The flagellar protein FliT from Planococcaceae poses a problem of mixed chemistry. The site lies mostly along helices, where hydrophobic side chains sit among charged and polar ones, so a binder must cover the former without stranding the latter away from water or a bonding partner. All structures and binding effects here are computed and would need confirming by experiment.

Target sequence: MAATEHPLVTVTSQLNAICDQTLANLNADSLDVGIENLQQVLLQRQALLDNWNREPIKGFVELNQQVQKKMERIFAHTAEQVRSVREKQVASKAYRQQADVQGSFFDSRE

Starting minibinder: QEEEEEEEDFLKEFFKMFKRIYEDEDLDEEEKEERLKKAFEKLKKYVQKYFNGDLADILFKLVELFYEYFKWNLKLK

The predicted pose of the binder on its target:
Amino acid sequence: MAATEHPLVTVTSQLNAICDQTLANLNADSLDVGIENLQQVLLQRQALLDNWNREPIKGFVELNQQVQKKMERIFAHTAEQVRSVREKQVASKAYRQQADVQGSFFDSRE
Amino acid sequence: QEEEEEEEDFLKEFFKMFKRIYEDEDLDEEEKEERLKKAFEKLKKYVQKYFNGDLADILFKLVELFYEYFKWNLKLK
Repeated sequence: MAATEHPLVTVTSQLNAICDQTLANLNADSLDVGIENLQQVLLQRQALLDNWNREPIKGFVELNQQVQKKMERIFAHTAEQVRSVREKQVASKAYRQQADVQGSFFDSRE
Repeated sequence: QEEEEEEEDFLKEFFKMFKRIYEDEDLDEEEKEERLKKAFEKLKKYVQKYFNGDLADILFKLVELFYEYFKWNLKLK
């Protein structure tokens, strides 16, 4: 009789796990995969939420807060990476003005 | 350089604003959703204006994903 977990808890636990996997490896390729995985599970969650009559579900609020914090961390890290790329582009532009005299050019590891 | 500092402040202020709207007990779900939508639209325009490339596309997808997640989280009590 250990009853089946509520479907909303199941899919939100899946989101939580995918967030953990994404946070474990934050390079661009892994982020893109992580986002696709989150989108697929989020669609399932949205369908369940549409049919949810707002009955209390044990542990669900806390689980959602955990996922929210992890998604915020993923977002903040991605935004930091985007800012870092922009800073390198600005520095590379300044370097290119000098390098038009001296000439070297192609290391964009980021 | 001042623009880069303002950019950092903008993102930090965005998360503070987001948290404030989400936690505001005086707003109902629809008011919160509308304010969050406007906030995310501002972030999206900021990203589109100042960034391009793969990471900017990823950030844009995250903005949409994050908005959709929080829109539904407003139904939680």

The 77-residue binder presents mainly its third helix, with the first alongside. Each candidate mutates the reference, the best binder so far, which is initially this starting sequence.

The first candidate changes Leu59 to Phe and Tyr69 to Lys. Leu59 rests on target Phe75, Thr78, Ala79 and Val82, while Tyr69 lies among target Leu42, Arg45, Val67, Gln68 and Met71 and hydrogen-bonds to Asn64. The complex is predicted to be looser than with the reference. The binder docks differently, with Phe59 near target Leu38 and Lys69 by Ala28 and Val82. Losing the tyrosine plausibly removes an anchor, though either mutation could contribute.

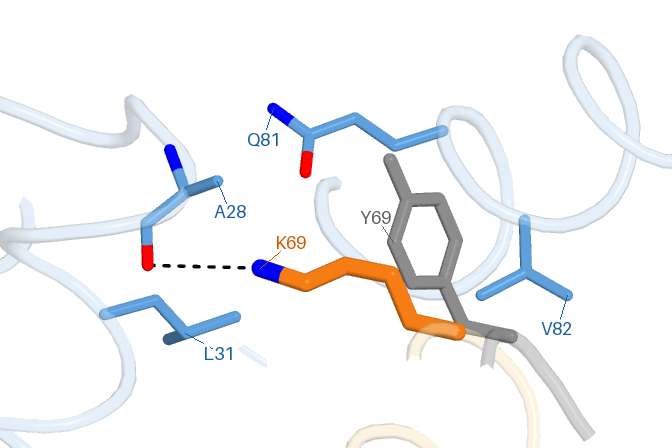
Tyr69 to Lys near target Ala28 and Val82, the old binder overlaid on the new pose, with the old side chain gray, the new orange and target residues blue. Throughout, dashed lines are the polar contacts of just the one model drawn; some don't hold up in repeat predictions, and the text doesn't count them.

Glu7 to Asp is paired with Leu65 to Tyr. Glu7 forms a salt bridge with target Arg86, and Leu65 nestles against target Leu38, Gln39 and Leu42. Predicted affinity goes down. No reliable binding geometry emerges, so one can only suppose that tyrosine crowds the site or aspartate lacks reach.

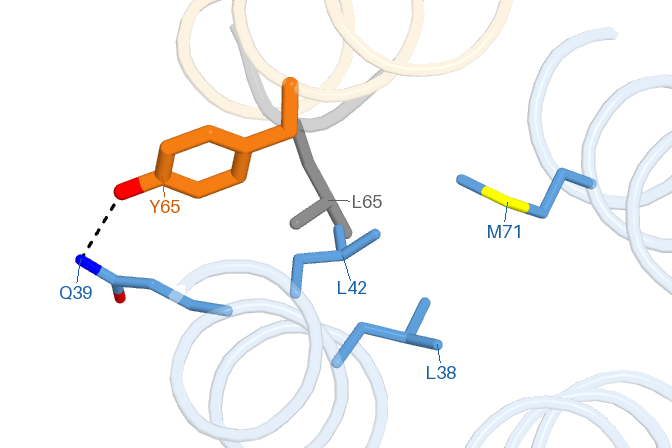
Leu65 to Tyr, with target Leu38, Gln39, Leu42 and Met71.

Next come Lys12 to His and Leu62 to Ile. Lys12 has no lasting partner, whereas Leu62 touches target Ile35, Ile74, Phe75 and Thr78. The computed call is that binding is up, and this becomes the reference. His12 stays unengaged, and Ile62 gives up only Ile74. Binder Lys19 gains a salt bridge to target Glu72, and binder Lys75 bonds to the backbone of target Leu49 and Asp50, suggesting a favorable reseating.

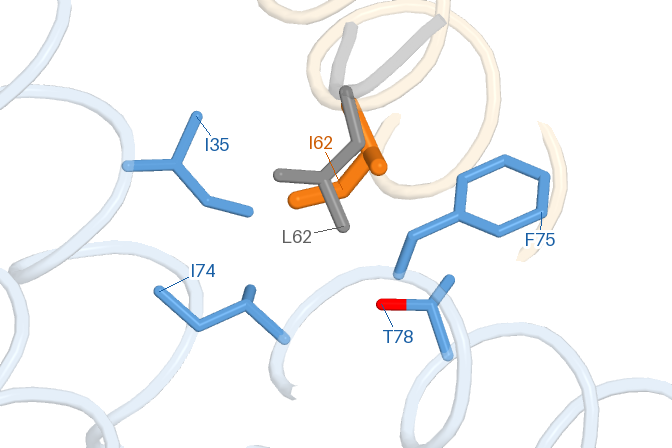
Leu62 to Ile, with target Ile35, Ile74, Phe75 and Thr78.

Glu4 to Ser and Glu29 to Tyr replace two acids, the first beside like-charged target Glu87, the second bridging to target Arg54. Should they be adopted, the target is expected to be held more weakly. Ser4 grazes Glu87, Tyr29 finds no partner, and binder Lys75 loses its backbone bonds. The lost ion pair probably outweighs any relief from repulsion.

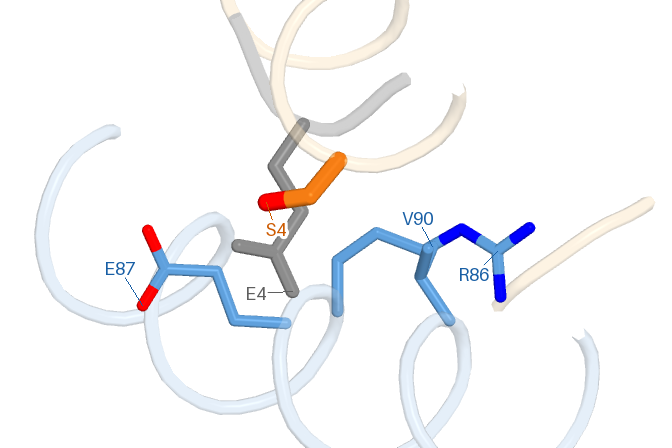
Glu4 to Ser, with target Arg86, Glu87 and Val90.

Lys19 to Phe accompanies Leu59 to Phe. Lys19 pairs with target Glu72, and Leu59 now touches target Val82. This variant is expected to fall short of the reference. Phe59 spreads over target Phe75, Thr78, Ala79 and Val82, but Phe19 meets Glu72 without a complementary charge, and binder Lys75 again lets go. Broader hydrophobic contact apparently cannot repay those losses.

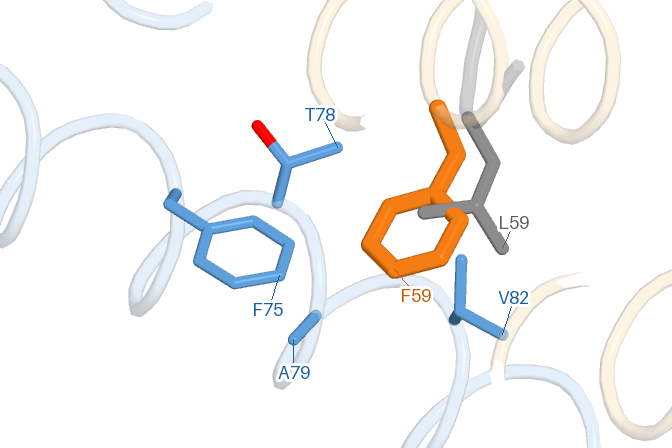
Leu59 to Phe, with target Phe75, Thr78, Ala79 and Val82.

Another candidate takes Glu29, the partner of target Arg54, to Gln, and Phe66, lying on target Met71, Glu72 and Phe75, to Trp. The modelled complex is likely looser. Gln29 keeps the shape but neither the charge nor the contact. Trp66 loses Met71, and binder Tyr69 leaves target Leu42, so the larger ring may also fit poorly.

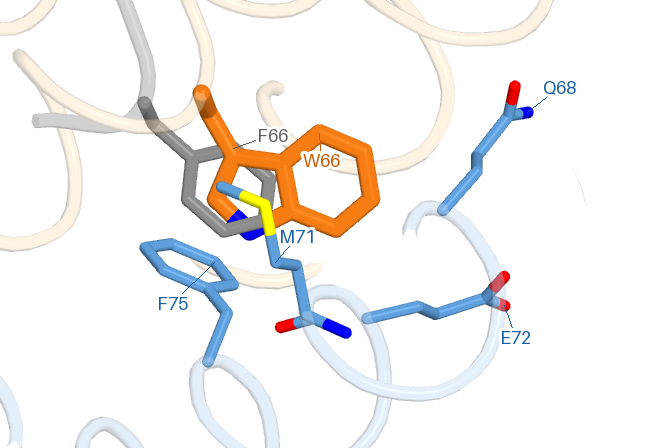
Phe66 to Trp, with target Gln68, Met71, Glu72 and Phe75.

Leu11 to Ile comes with Glu29 to Met. Leu11 covers target Ala79 and Val82, and Glu29 pairs with target Arg54. Computed affinity goes down. Ile11 shifts to target Phe75 and Ala79, Met29 is unpartnered, and binder Lys19 and Lys75 lose their polar bonds. Every uncharged replacement of Glu29 has accompanied a decline, implicating its charge without isolating it.

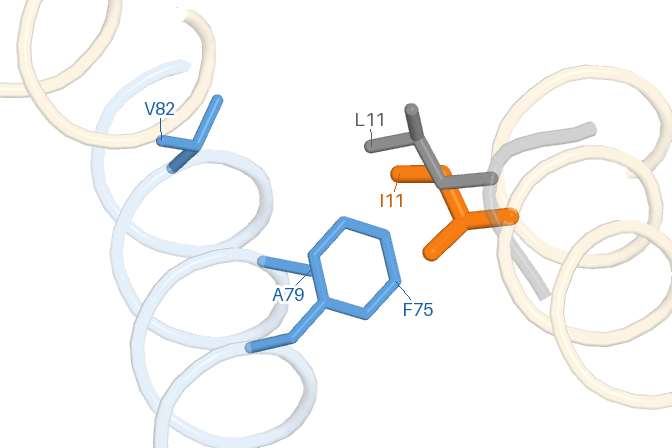
Leu11 to Ile, with target Phe75, Ala79 and Val82.

Leu11 to Glu is combined with Ile62 to Val, the latter at the contact with target Ile35, Phe75 and Thr78. Leu11 still lies over target Ala79 and Val82. Binding is predicted to be up, and both mutations enter the reference. Glu11 retains Val82, and Val62 retains Ile35 and Phe75. The binder's Tyr50 backbone now bonds to target Gln89, and binder Phe51 reaches target Val85. Reduced bulk may let that loop settle closer.

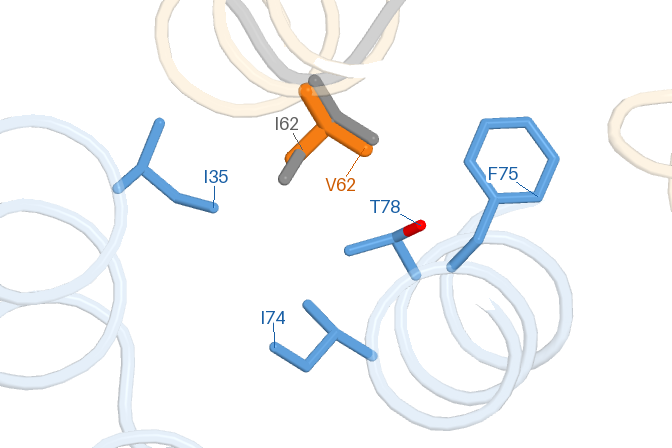
Ile62 to Val, with target Ile35, Ile74, Phe75 and Thr78.

Asn73 to Tyr and Leu74 to Ile alter neighbors: Asn73 hydrogen-bonds to target Arg45, and Leu74 skims target Arg54. With these, the target is predicted to be held far more weakly. Tyr73 leans on target Asn64 and Gln65, Ile74 is disengaged, and the binder shifts, forfeiting the loop's recent gains. A bulky ring in place of a small bonding amide is the likelier cause.

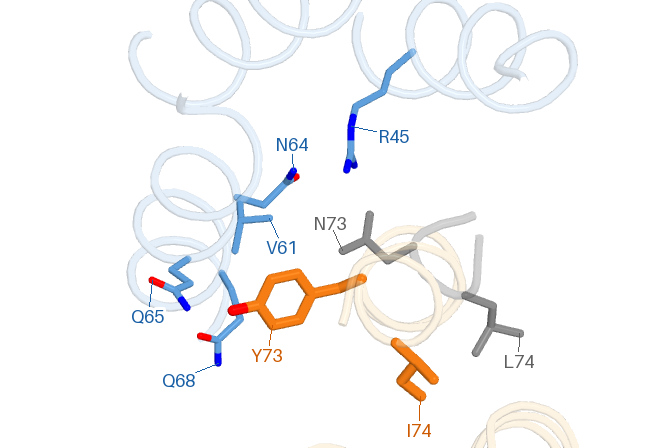
Asn73 to Tyr and Leu74 to Ile, with target Arg45, Asn64 and Gln65.

Phe14 to Gln and Val62 to Glu affect residues that both touch target Phe75, with Val62 also on Ile35. The variant is expected to bind less well than the reference. Gln14 disengages, and Glu62 keeps Ile35 and hydrogen-bonds to target Thr78. Neither covers Phe75, and one bond probably cannot pay for placing a carboxylate in hydrophobic surroundings.

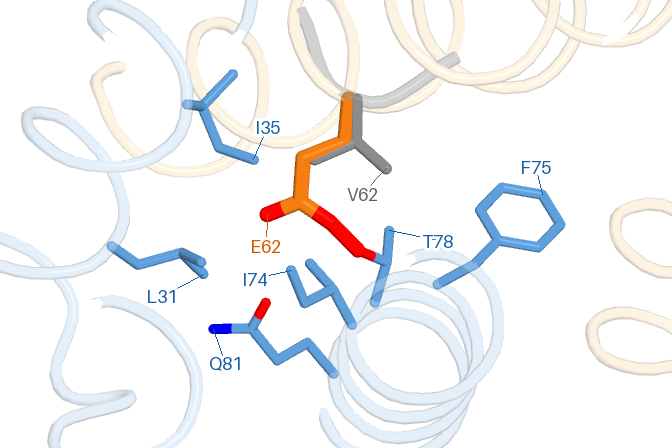
Val62 to Glu, with target Ile35, Ile74, Phe75 and Thr78.

Glu64 to Lys joins Trp72 to Gln. Glu64 brushes target Gln39, while Trp72 lies across target Gln46, Leu49 and Asp50. The predicted complex is tighter, making this the reference. Lys64 remains marginal, but Gln72 still touches Leu49 and hydrogen-bonds to target Arg45, Gln46 and the Leu42 backbone. The binder's Lys61 backbone also bonds to Gln39. An amide seems to suit this polar patch, although the charge reversal may contribute.

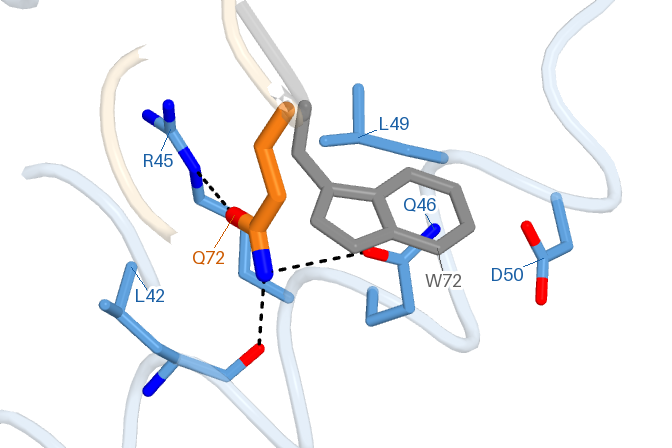
Trp72 to Gln, with target Leu42, Arg45, Gln46, Leu49 and Asp50.

Glu7 to Asp is now tried with Lys75 to Glu. Glu7 rests on target Arg86, and Lys75 bonds to the backbone of target Leu49 and Trp52 while touching Arg54. Modelled affinity drops sharply. Asp7 scarcely reaches Arg86, and Glu75 bonds to target Gln46 but sits near like-charged Asp50. Binder Glu29 and Leu76 lose target Arg54 and Trp52, respectively. A carboxylate cannot donate to backbone carbonyls, which likely explains much of the fall.

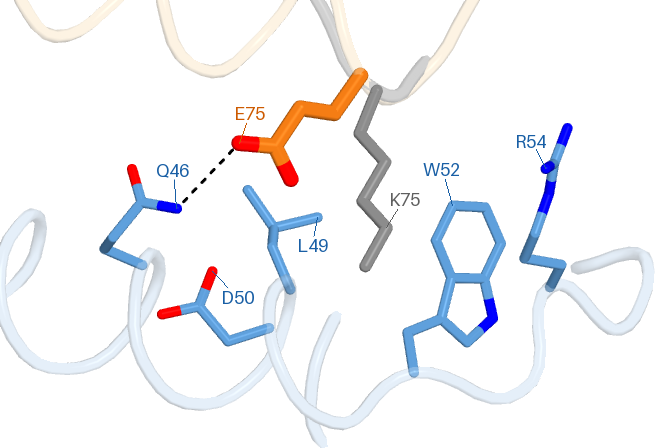
Lys75 to Glu, with target Gln46, Leu49, Asp50, Trp52 and Arg54.

Glu8 to Ile and Glu68 to Asp change residues that merely skirt target Arg86 and Leu42, respectively. The prediction is that binding is about flat, so the reference stands. Ile8 has no partner and Asp68 only grazes target Gln39 and Leu42, consistent with peripheral roles.

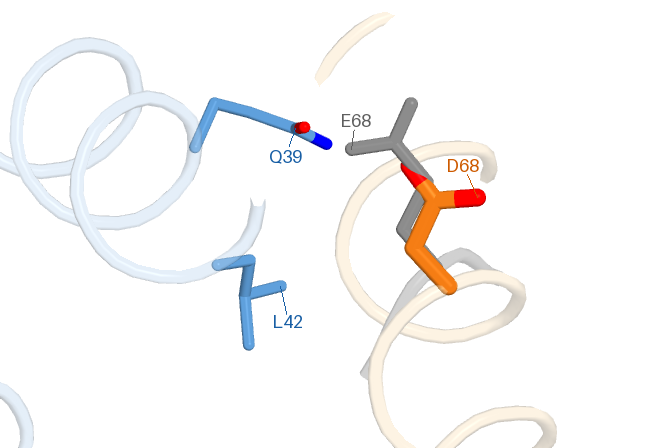
Glu68 to Asp, with target Gln39 and Leu42.

Glu4 to Thr and Glu5 to Asp involve residues with no persistent target contact in this reference. The target is expected to be held about equally tightly, and neither is kept. Both replacements stay clear of it, presumably facing solvent.

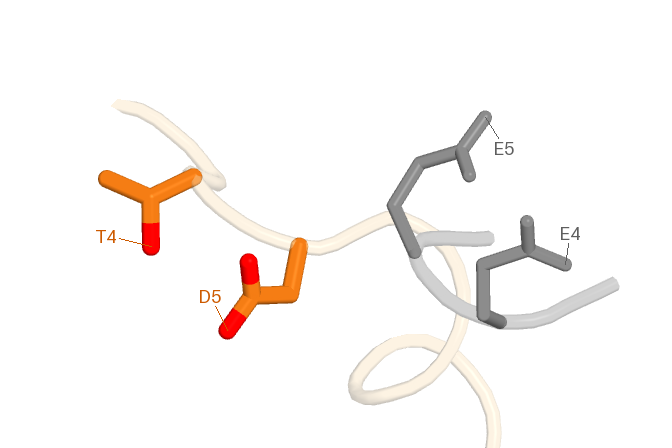
Glu4 to Thr and Glu5 to Asp, the old binder overlaid on the new pose, with no target residue near enough to draw.

Glu2 to Asp and Gly53 to Leu alter loop residues that likewise lack stable contacts. This variant is expected to trail the reference. Asp2 stays free and Leu53 brushes target Val85 and Gln89, while binder Lys61, Tyr69 and Gln72 each lose hydrogen bonding. Local contacts do not explain this, but the loop may need glycine's flexibility.

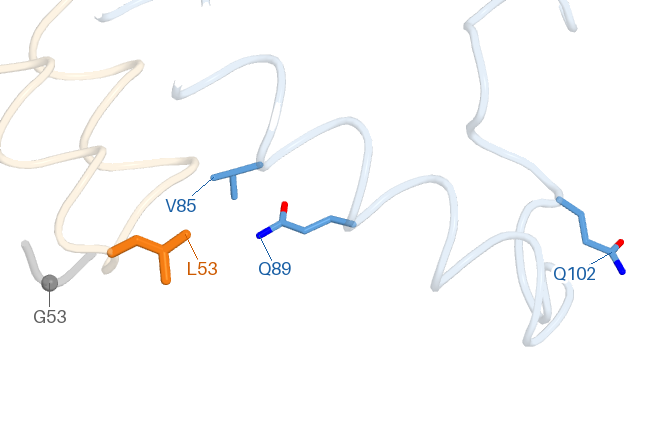
Gly53 to Leu, with target Val85, Gln89 and Gln102.

Phe51 to Gln and Ile58 to Thr replace residues touching target Val82 and Leu31, respectively. The complex is predicted to be looser. Gln51 disengages, Thr58 stays on Leu31, and binder Tyr69 loses target Leu42. Poorer hydrophobic cover probably outweighs a new bond from binder Tyr50 to target Arg86.

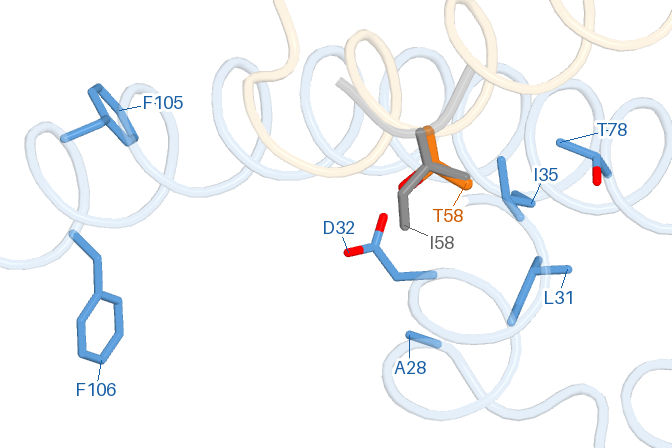
Ile58 to Thr, with target Ala28, Leu31, Asp32 and Ile35.

The best design overall carries Glu11, His12, Val62, Lys64 and Gln72. It has a confidently modelled interface and is predicted to bind far better than the start.

Final sequence: QEEEEEEEDFEHEFFKMFKRIYEDEDLDEEEKEERLKKAFEKLKKYVQKYFNGDLADILFKVVKLFYEYFKQNLKLK

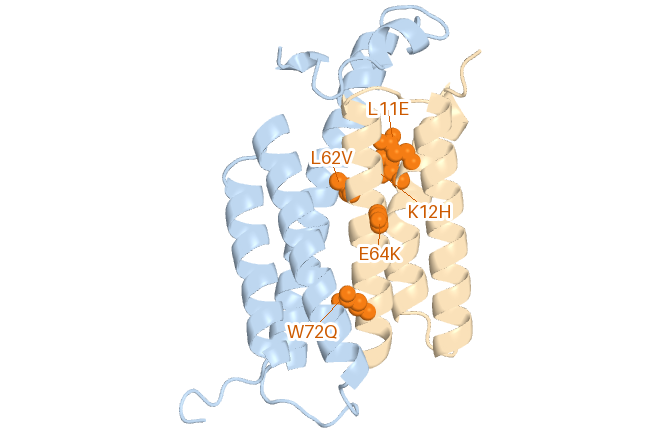
The final complex, target pale blue and binder pale orange, with side chains that differ from the start as orange spheres.

Because mutations came in pairs, what this target wants remains an inference. The predictions favor a hydrophobic strip of moderate bulk: binder Ile58 on target Leu31, a small aliphatic residue at 62 on Ile35, Leu65 on Leu38 and Leu42, and Phe51 and Leu59 on Val82. Binder Phe15 and Phe66 cover target Phe75, and binder Tyr69 combines packing with bonds to target Asn64.

Around that strip they favor matched polar groups: amides at binder positions 72 and 73 for target Arg45, Lys75 for the backbone of target Leu49 and Trp52, Lys19 for target Glu72, and Glu29 for target Arg54. Binder positions 4, 5, 8 and 68 appear tolerant. The predictions disfavor larger rings at binder positions 59, 65, 66 and 73, acids at 62 and 75, polar replacements in the strip, and the loss of Glu29 or Gly53.